# Shaping a minibinder for a Streptomyces kinase

The target is a serine/threonine-protein kinase from Streptomyces, and the sequence used here may represent just one domain of it. The binding site is a largely nonpolar helical surface, bordered by polar side chains and a loop carrying several charged residues.

Target sequence: MDELGPDDAREIAGYRLRARLGEGGMGVVYLSHTRGGQPVALKVVRREYAQDQEFRRRFTQEVDAARRVHGAYTAPVLDSFTDGPEPWLAVSYVPGPSLSSAVTRHGALPVPTVLQLLGGIAEALQTIHAAGVIHRDLKPSNVLLASDGPRVIDFGIARA

The starting design is a helical minibinder of 73 residues: SEESEKALELLIRIVELAASAVDFDGNLDEDTEEELEEAIEELKKLGISAKQIEEVLKDKFGDPVLEVIRRLN

Co-folded model of the target and the binder:
């Protein structure tokens, strides 16, 4: 979690941006909160890519897919806006590291732990596929480790 | 460690391949089957058996995927 830089907006659609959570998939992810104080991860198409119709199309597909997915091991969609000059998606904030980050920071996870996480990831993919979404390019960086199990995020909907 | 991240990537890839094959009537395409076999063989070198993988996936995905995994036991 990093401080906002000079090129980051301070607010988008009433969401006050508090910090940078990461970058990827042609966008930036910010920490924000709902009006009621619920923490959100706000995914925003970068300004340099907001005018590129292919990036906008891919982002719209990710939003549409995320809205169809309901179940354990995913993060709920709370709000979105794809038709504006800065398209965005707000999902429930999952406290915890990515699987990639955990392995980088703490080294190898025990094999039984990895296999248990894999079971949760498999269930997430079944839920995603049942919603008519094909997850592509799933990686350890797209799996968050919440206190009660894995969470698959960023459904990888943009086509290569 | 590099080996640990490699094992995670291979395991996640296996699940991803299995999920994409769920809708096929009794057959995997040849490229999918080959990639699945290669990932499992690499995992064996990293200390994860095909049996362990099967136990995680046996109630989640279809028989064509499970048969590939079982053959490499």

All structures and binding effects described here are computed predictions, not laboratory measurements.

The binder meets the site with helix 1, helix 3 and nearby loops. Each round makes one mutation in the working design, meaning the best design so far. Mutations are always in the binder, and every residue numbered 99 or higher belongs to the target.

## 1. What does a larger ring do in F61W?

F61, in a binder loop, rests against target A122 and Q126. The tryptophan variant is predicted to bind worse, so F61 stays. W61 reaches the same two residues, while binder L8 loses contact with target V103. The larger ring finds no new partner and may shift how the binder sits.

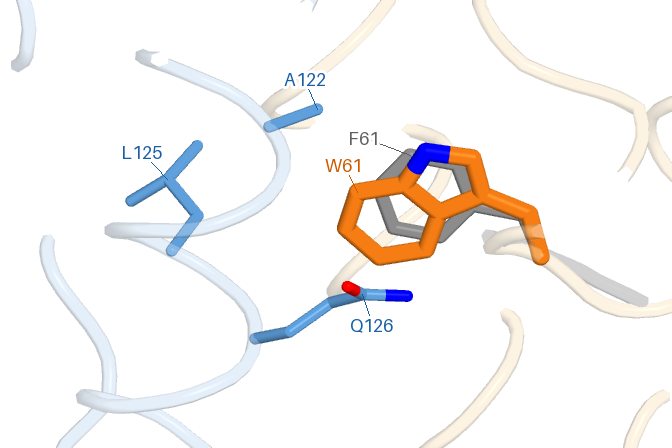
F61W beside target A122, L125 and Q126, with the old side chain in gray, the new one in orange and the target's residues in blue. These views use one predicted model apiece and draw its polar contacts as dashes; the text follows the consensus of the predictions, so the two can differ.

## 2. How does helix 1 respond to E16P?

Binder E16 hydrogen-bonds to the backbone of D137 and L138 in the target loop. The mutation is predicted to be strongly deleterious and is dropped. P16 touches target L125 and L138 but makes neither bond, and contacts rearrange as far away as binder S4 and E5. Proline lacks the amide hydrogen a helix relies on, so it probably distorts helix 1.

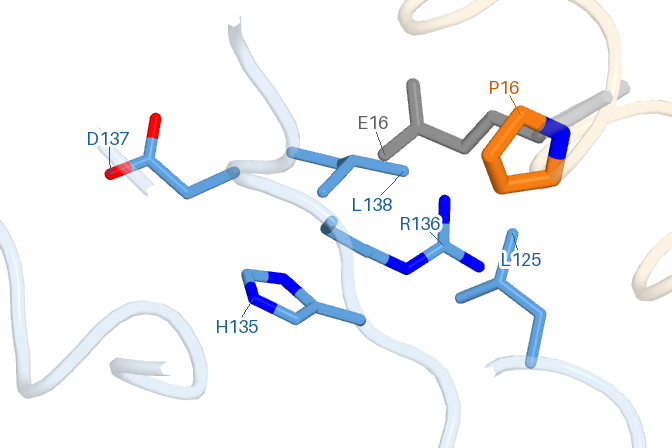
E16P with target L125 and loop residues H135 to L138.

## 3. What follows from the charge reversal K60E?

Binder loop residue K60 lies across target G119, A122, E123 and Q126, with a salt bridge to E123 and a backbone hydrogen bond to Q126. The variant is a poorer predicted binder, and lysine is kept. E60 preserves the backbone bond but touches less of the target helix and puts a negative charge near E123, likely turning attraction into repulsion.

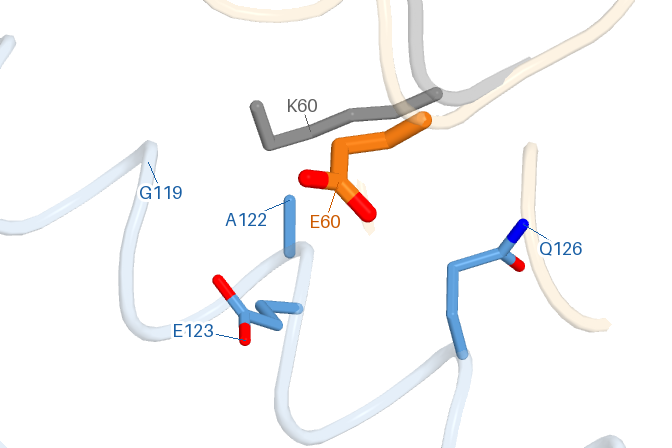
K60E with target G119, A122, E123 and Q126.

## 4. What does S1Y do at the binder's N terminus?

S1 only grazes target V103, G107 and A108. Tyrosine here is predicted to be harmful, so serine remains. Y1 settles against target G107, and the other contacts are unchanged, which leaves the result without a clear structural explanation.

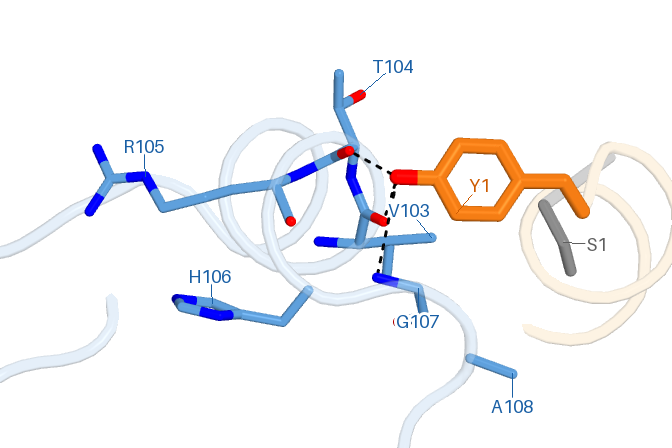
S1Y near the target stretch from V103 to A108.

## 5. How does an aromatic side chain fare in L11F?

L11, on binder helix 1, contacts target L118. The variant is predicted to bind much worse and is set aside. F11 reaches target V114 and L115 as well as L118, but binder I12 loses target I121, and E16 loses both bonds to the target loop. The ring may act as a wedge, gaining local contact while disturbing the fit farther along the helix.

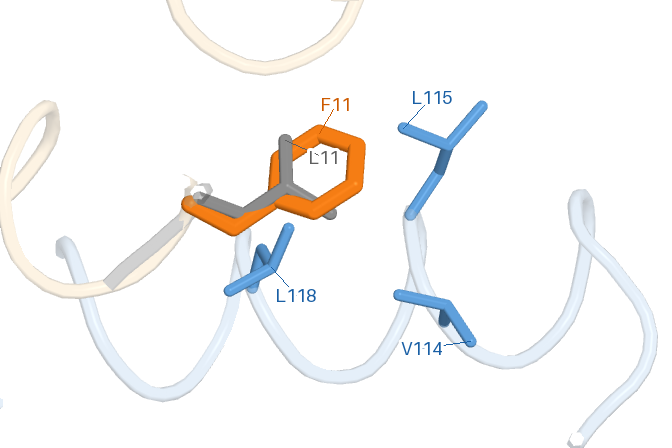
L11F with target V114, L115 and L118.

## 6. What happens with the shorter, uncharged side chain of E16T?

Binder E16 reaches across to the backbone of target D137 and L138. The mutation is predicted to be neutral, and the working design keeps glutamate. T16 merely brushes target L125, H135, R136 and L138. The glutamate's hydrogen bonds thus appear dispensable, perhaps because they only just repay the cost of drawing a charged group out of water.

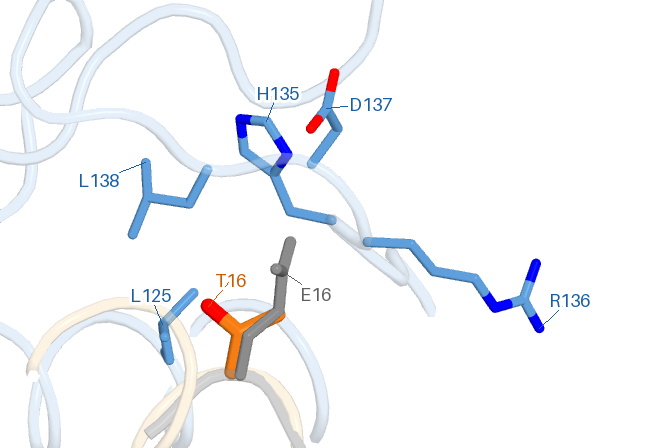
E16T beside target L125, H135, R136, D137 and L138.

## 7. What comes of trading charge for a nonpolar chain in E9M?

E9, on binder helix 1, leans on target P140. The variant is predicted to bind about as well, and it is not carried forward. M9 touches both K139 and P140, and binder I12 also reaches K139, while E16 loses its bond to target D137. Small gains and losses along this loop may cancel.

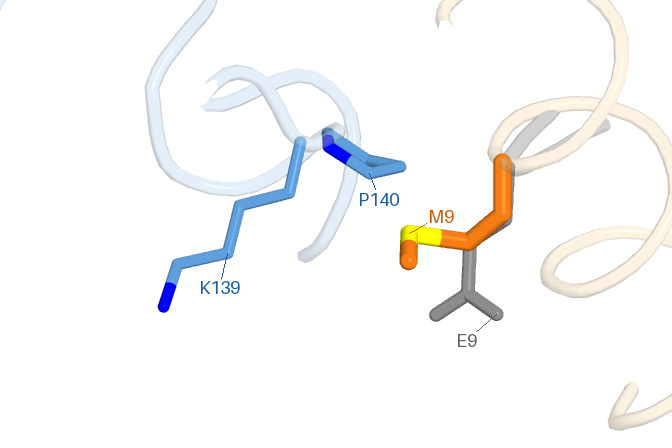
E9M with target K139 and P140.

## 8. How does E16Y sit against the target loop?

The mutation replaces the binder glutamate that bonds to the backbone of target D137 and L138. The variant is inferior by the score, so E16 stays. Y16 rests on L138 without those bonds. Binder L8 trades target V103 and V114 for P140, and target L125 meets binder A19 in place of V15. Since threonine gives up the same bonds harmlessly, the ring's bulk is the likelier problem.

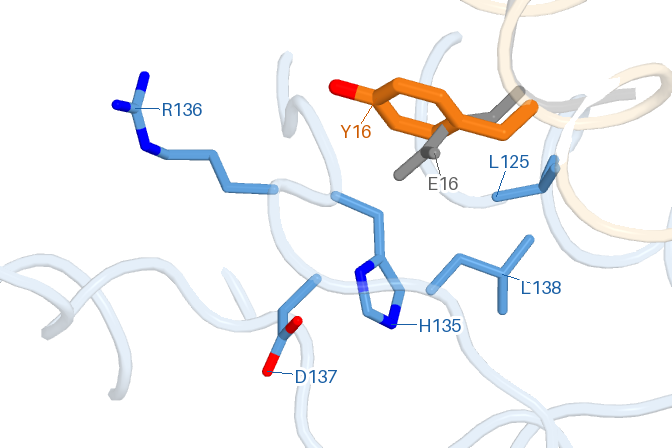
E16Y near target L125 and the loop from H135 to L138.

## 9. What does L8F do in a nonpolar patch?

L8, on binder helix 1, nestles among target L99, V103 and V114. The mutation is predicted to be deleterious, and leucine is retained. F8 keeps those partners and adds target L109 and L117, but binder I12 loses I121 and E16 loses its bond to D137. As at position 11, a ring seems to make room for itself at the expense of other helix 1 contacts.

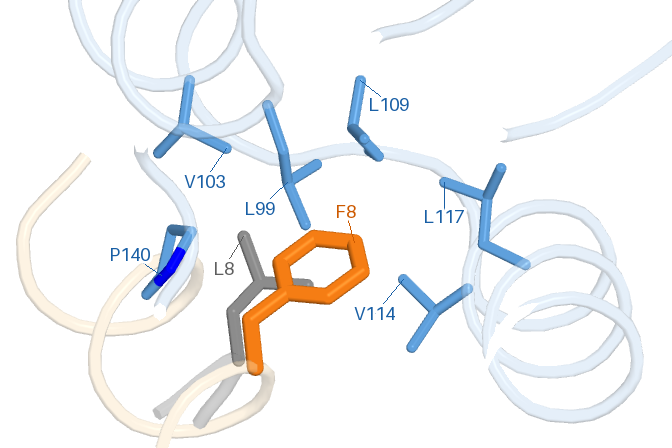
L8F among target L99, V103, L109, V114, L117 and P140.

## 10. What is the effect of removing a charge with E5L?

E5, near the start of binder helix 1, hydrogen-bonds to target S100. The variant is predicted to bind better and becomes the working design. L5 lies against target S100 and P140, with the other contacts intact. An exposed hydrogen bond competes with water, so covering this surface with a nonpolar side chain may be worth more than the bond it replaces.

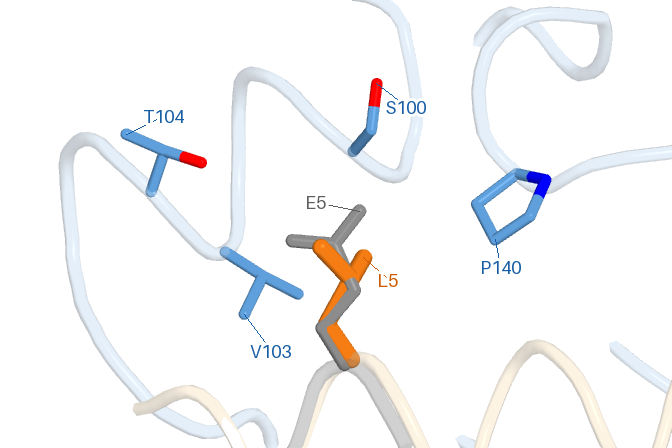
E5L with target S100, V103, T104 and P140.

## 11. What does trimming a side chain do in V15A?

In the working design, which now carries L5, binder V15 sits among target L118, A122 and L125. The alanine variant is a poorer predicted binder, so valine stays. A15 reaches only A122. Although a few contacts form elsewhere, E16 loses its bond to target D137 and K60 loses A122. Removing two methyl groups probably leaves a gap in the middle of the nonpolar interface.

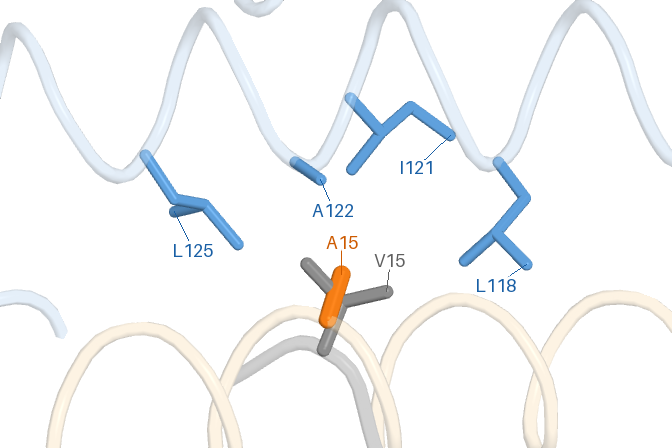
V15A with target L118, I121, A122 and L125.

## 12. How does a neutral amide compare in K60Q?

Binder K60 now touches target G119, A122 and E123, and its backbone bonds to Q126. The mutation is predicted to be harmful and is discarded. Q60 retains only the A122 contact and the backbone bond. Together with K60E, this suggests that avoiding repulsion is not enough: lysine's reach, its positive charge near E123, or both seem to matter.

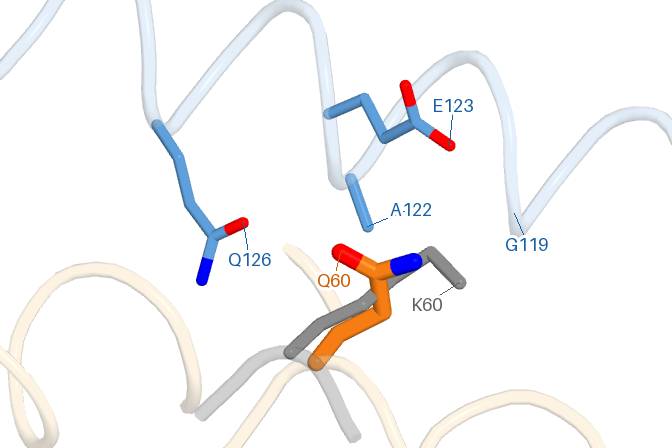
K60Q beside target G119, A122, E123 and Q126.

## 13. What changes when E16D shortens the acid?

Binder E16 contacts target R136 and L138 and bonds to the backbone of D137 and L138. The variant is predicted to bind worse, and glutamate remains. D16 touches L138 but makes neither bond. Unlike threonine, aspartate may leave a charge near the interface with nothing to compensate it, and it is also less suited to a helix than glutamate.

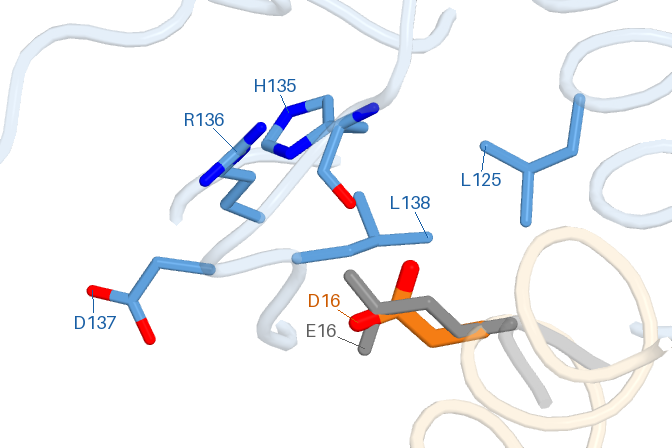
E16D with target L125 and residues H135 to L138.

## 14. What does removing a methyl group do in A19G?

A19, on binder helix 1, rests against target H129 and hydrogen-bonds to it through the binder backbone. The glycine variant is inferior by the score and is not kept. G19 holds the bond but loses the packing, while binder E16 loses its bond to target D137 and F61 loses Q126. Reduced contact and a more flexible helix could both contribute.

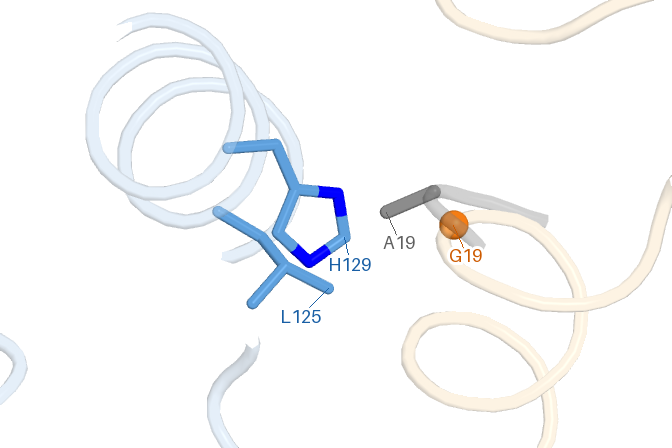
A19G with target L125 and H129.

## 15. How does a small polar residue fare in F61S?

The ring of binder F61 covers target A122 and Q126. Serine is predicted to be deleterious, so phenylalanine stays. S61 makes no lasting contact with the target, and binder I12 loses target I121. Serine is probably too short to span the distance from this loop to the target helix.

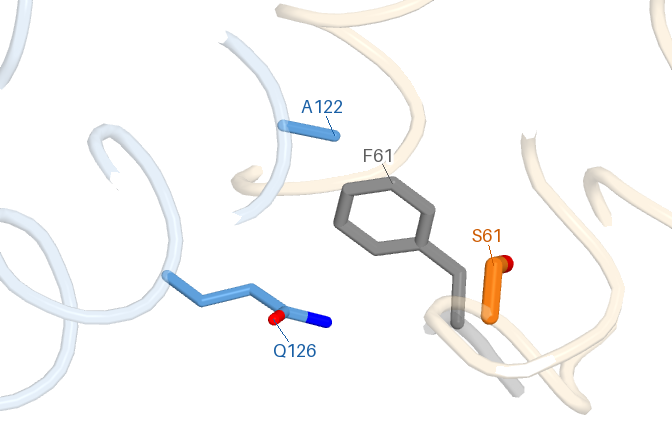
F61S near target A122 and Q126.

## 16. What does a branched side chain do in A19V?

Binder A19 engages only target H129, through packing and a backbone hydrogen bond. The mutation is predicted to be beneficial and joins E5L in the working design. V19 gives up the backbone bond but touches target L125, Q126 and H129. Elsewhere, binder D23 gains a hydrogen bond to H129, and L5 and I48 meet target V103 and V111, respectively. The progression from glycine through alanine to valine suggests that there is room here for added nonpolar bulk.

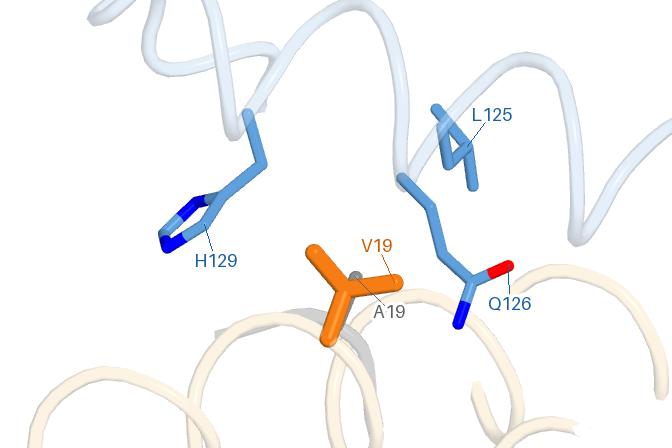
A19V with target L125, Q126 and H129.

## 17. What happens late in helix 1 with D23A?

In the new working design, binder D23 hydrogen-bonds to target H129. The alanine variant is a far poorer predicted binder, and aspartate is retained. A23 scarcely reaches H129, and binder V15, I48 and K60 lose target L125, V111 and A122, respectively. These scattered losses suggest that the bond helps hold the whole binder in position.

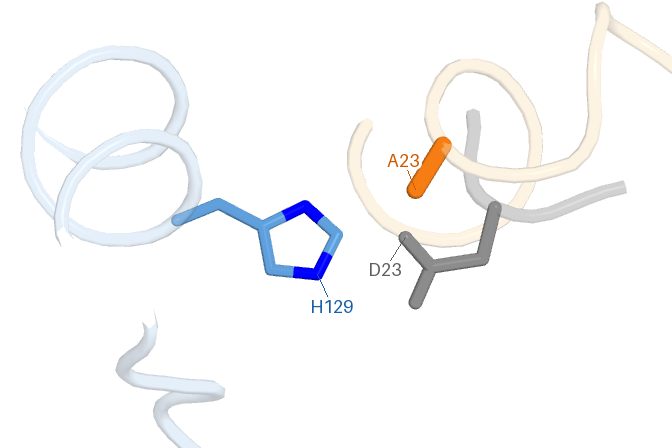
D23A beside target H129.

## 18. What does an extra methyl group do in S4T?

S4, early in binder helix 1, touches target A108. The mutation is predicted to be harmless but brings no clear gain, so serine stays. T4 contacts target V103, A108 and L109, while binder S1 gains contact with A108 and a backbone-to-backbone bond with V103. As with S1Y, added contact at this edge seems to be worth little.

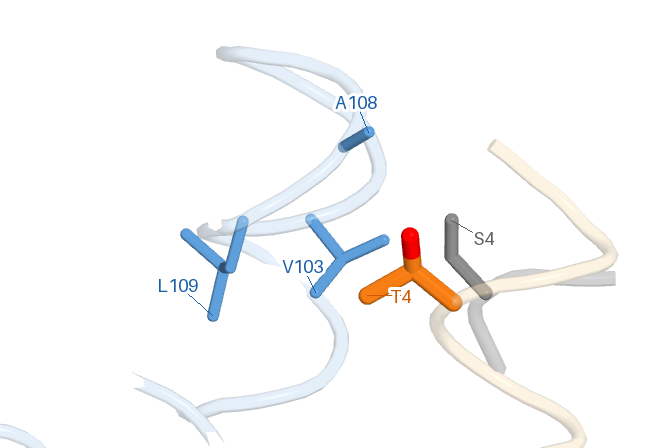
S4T with target V103, A108 and L109.

## 19. How does a flexible chain compare with a ring in F61M?

Binder F61 still lies against target A122 and Q126. The methionine variant is predicted to bind worse, leaving the working design unchanged. M61 makes only glancing contact with Q126. With tryptophan and serine also disfavored, the position appears to need the size and flat shape of phenylalanine more than nonpolar character alone.

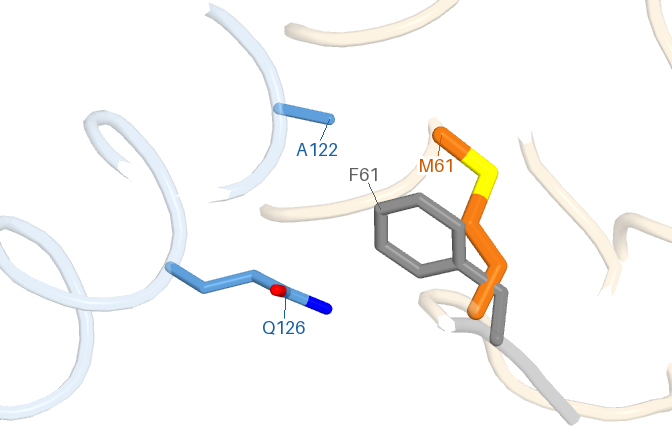
F61M with target A122 and Q126.

## What does this target want from a binder?

The best design overall carries E5L and A19V. It is predicted to bind far better than the starting design, and its interface is modelled with confidence.

Final sequence: SEESLKALELLIRIVELAVSAVDFDGNLDEDTEEELEEAIEELKKLGISAKQIEEVLKDKFGDPVLEVIRRLN

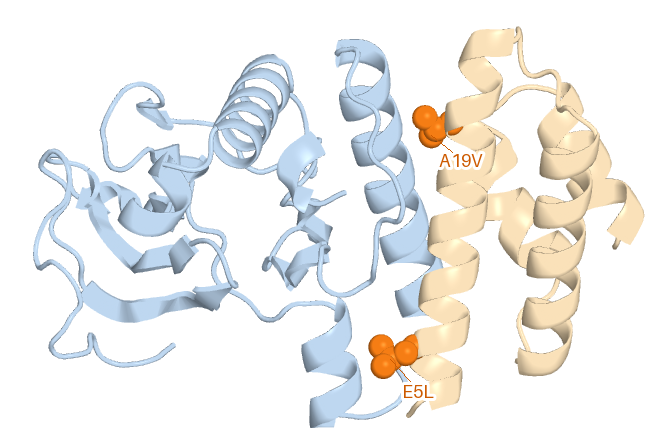
The final complex, with the target in pale blue, the binder in pale orange and the changed side chains, L5 and V19, as orange spheres.

The predictions favor a stripe of medium-sized aliphatic side chains along binder helix 1. L5 covers target S100 and V103, L8 meets L99 and V114, and L11 meets L118. Farther along, V15 fits among L118, A122 and L125, and V19 covers L125, Q126 and H129. Binder I12, I48, Q52 and V56 also contact the target, but their preferences are untested.

Around that stripe, the predictions favor aspartate at binder position 23 to bond with target H129, lysine at 60 beside target E123, and phenylalanine at 61 over target A122 and Q126. Position 16 accepts either glutamate, which reaches the target loop's backbone, or the small, uncharged threonine. Position 4 tolerates threonine, and position 9 tolerates methionine.

The largest predicted penalties come from proline at 16, phenylalanine at 11 and alanine at 23. The predictions also argue against aromatic rings at 1, 8 and 16, aspartate at 16, smaller side chains at 15 and 19, and the tested replacements for K60 and F61. Extra contacts alone are a poor guide on this surface, where the favored side chains seem to fill the available space without unsettling their neighbors.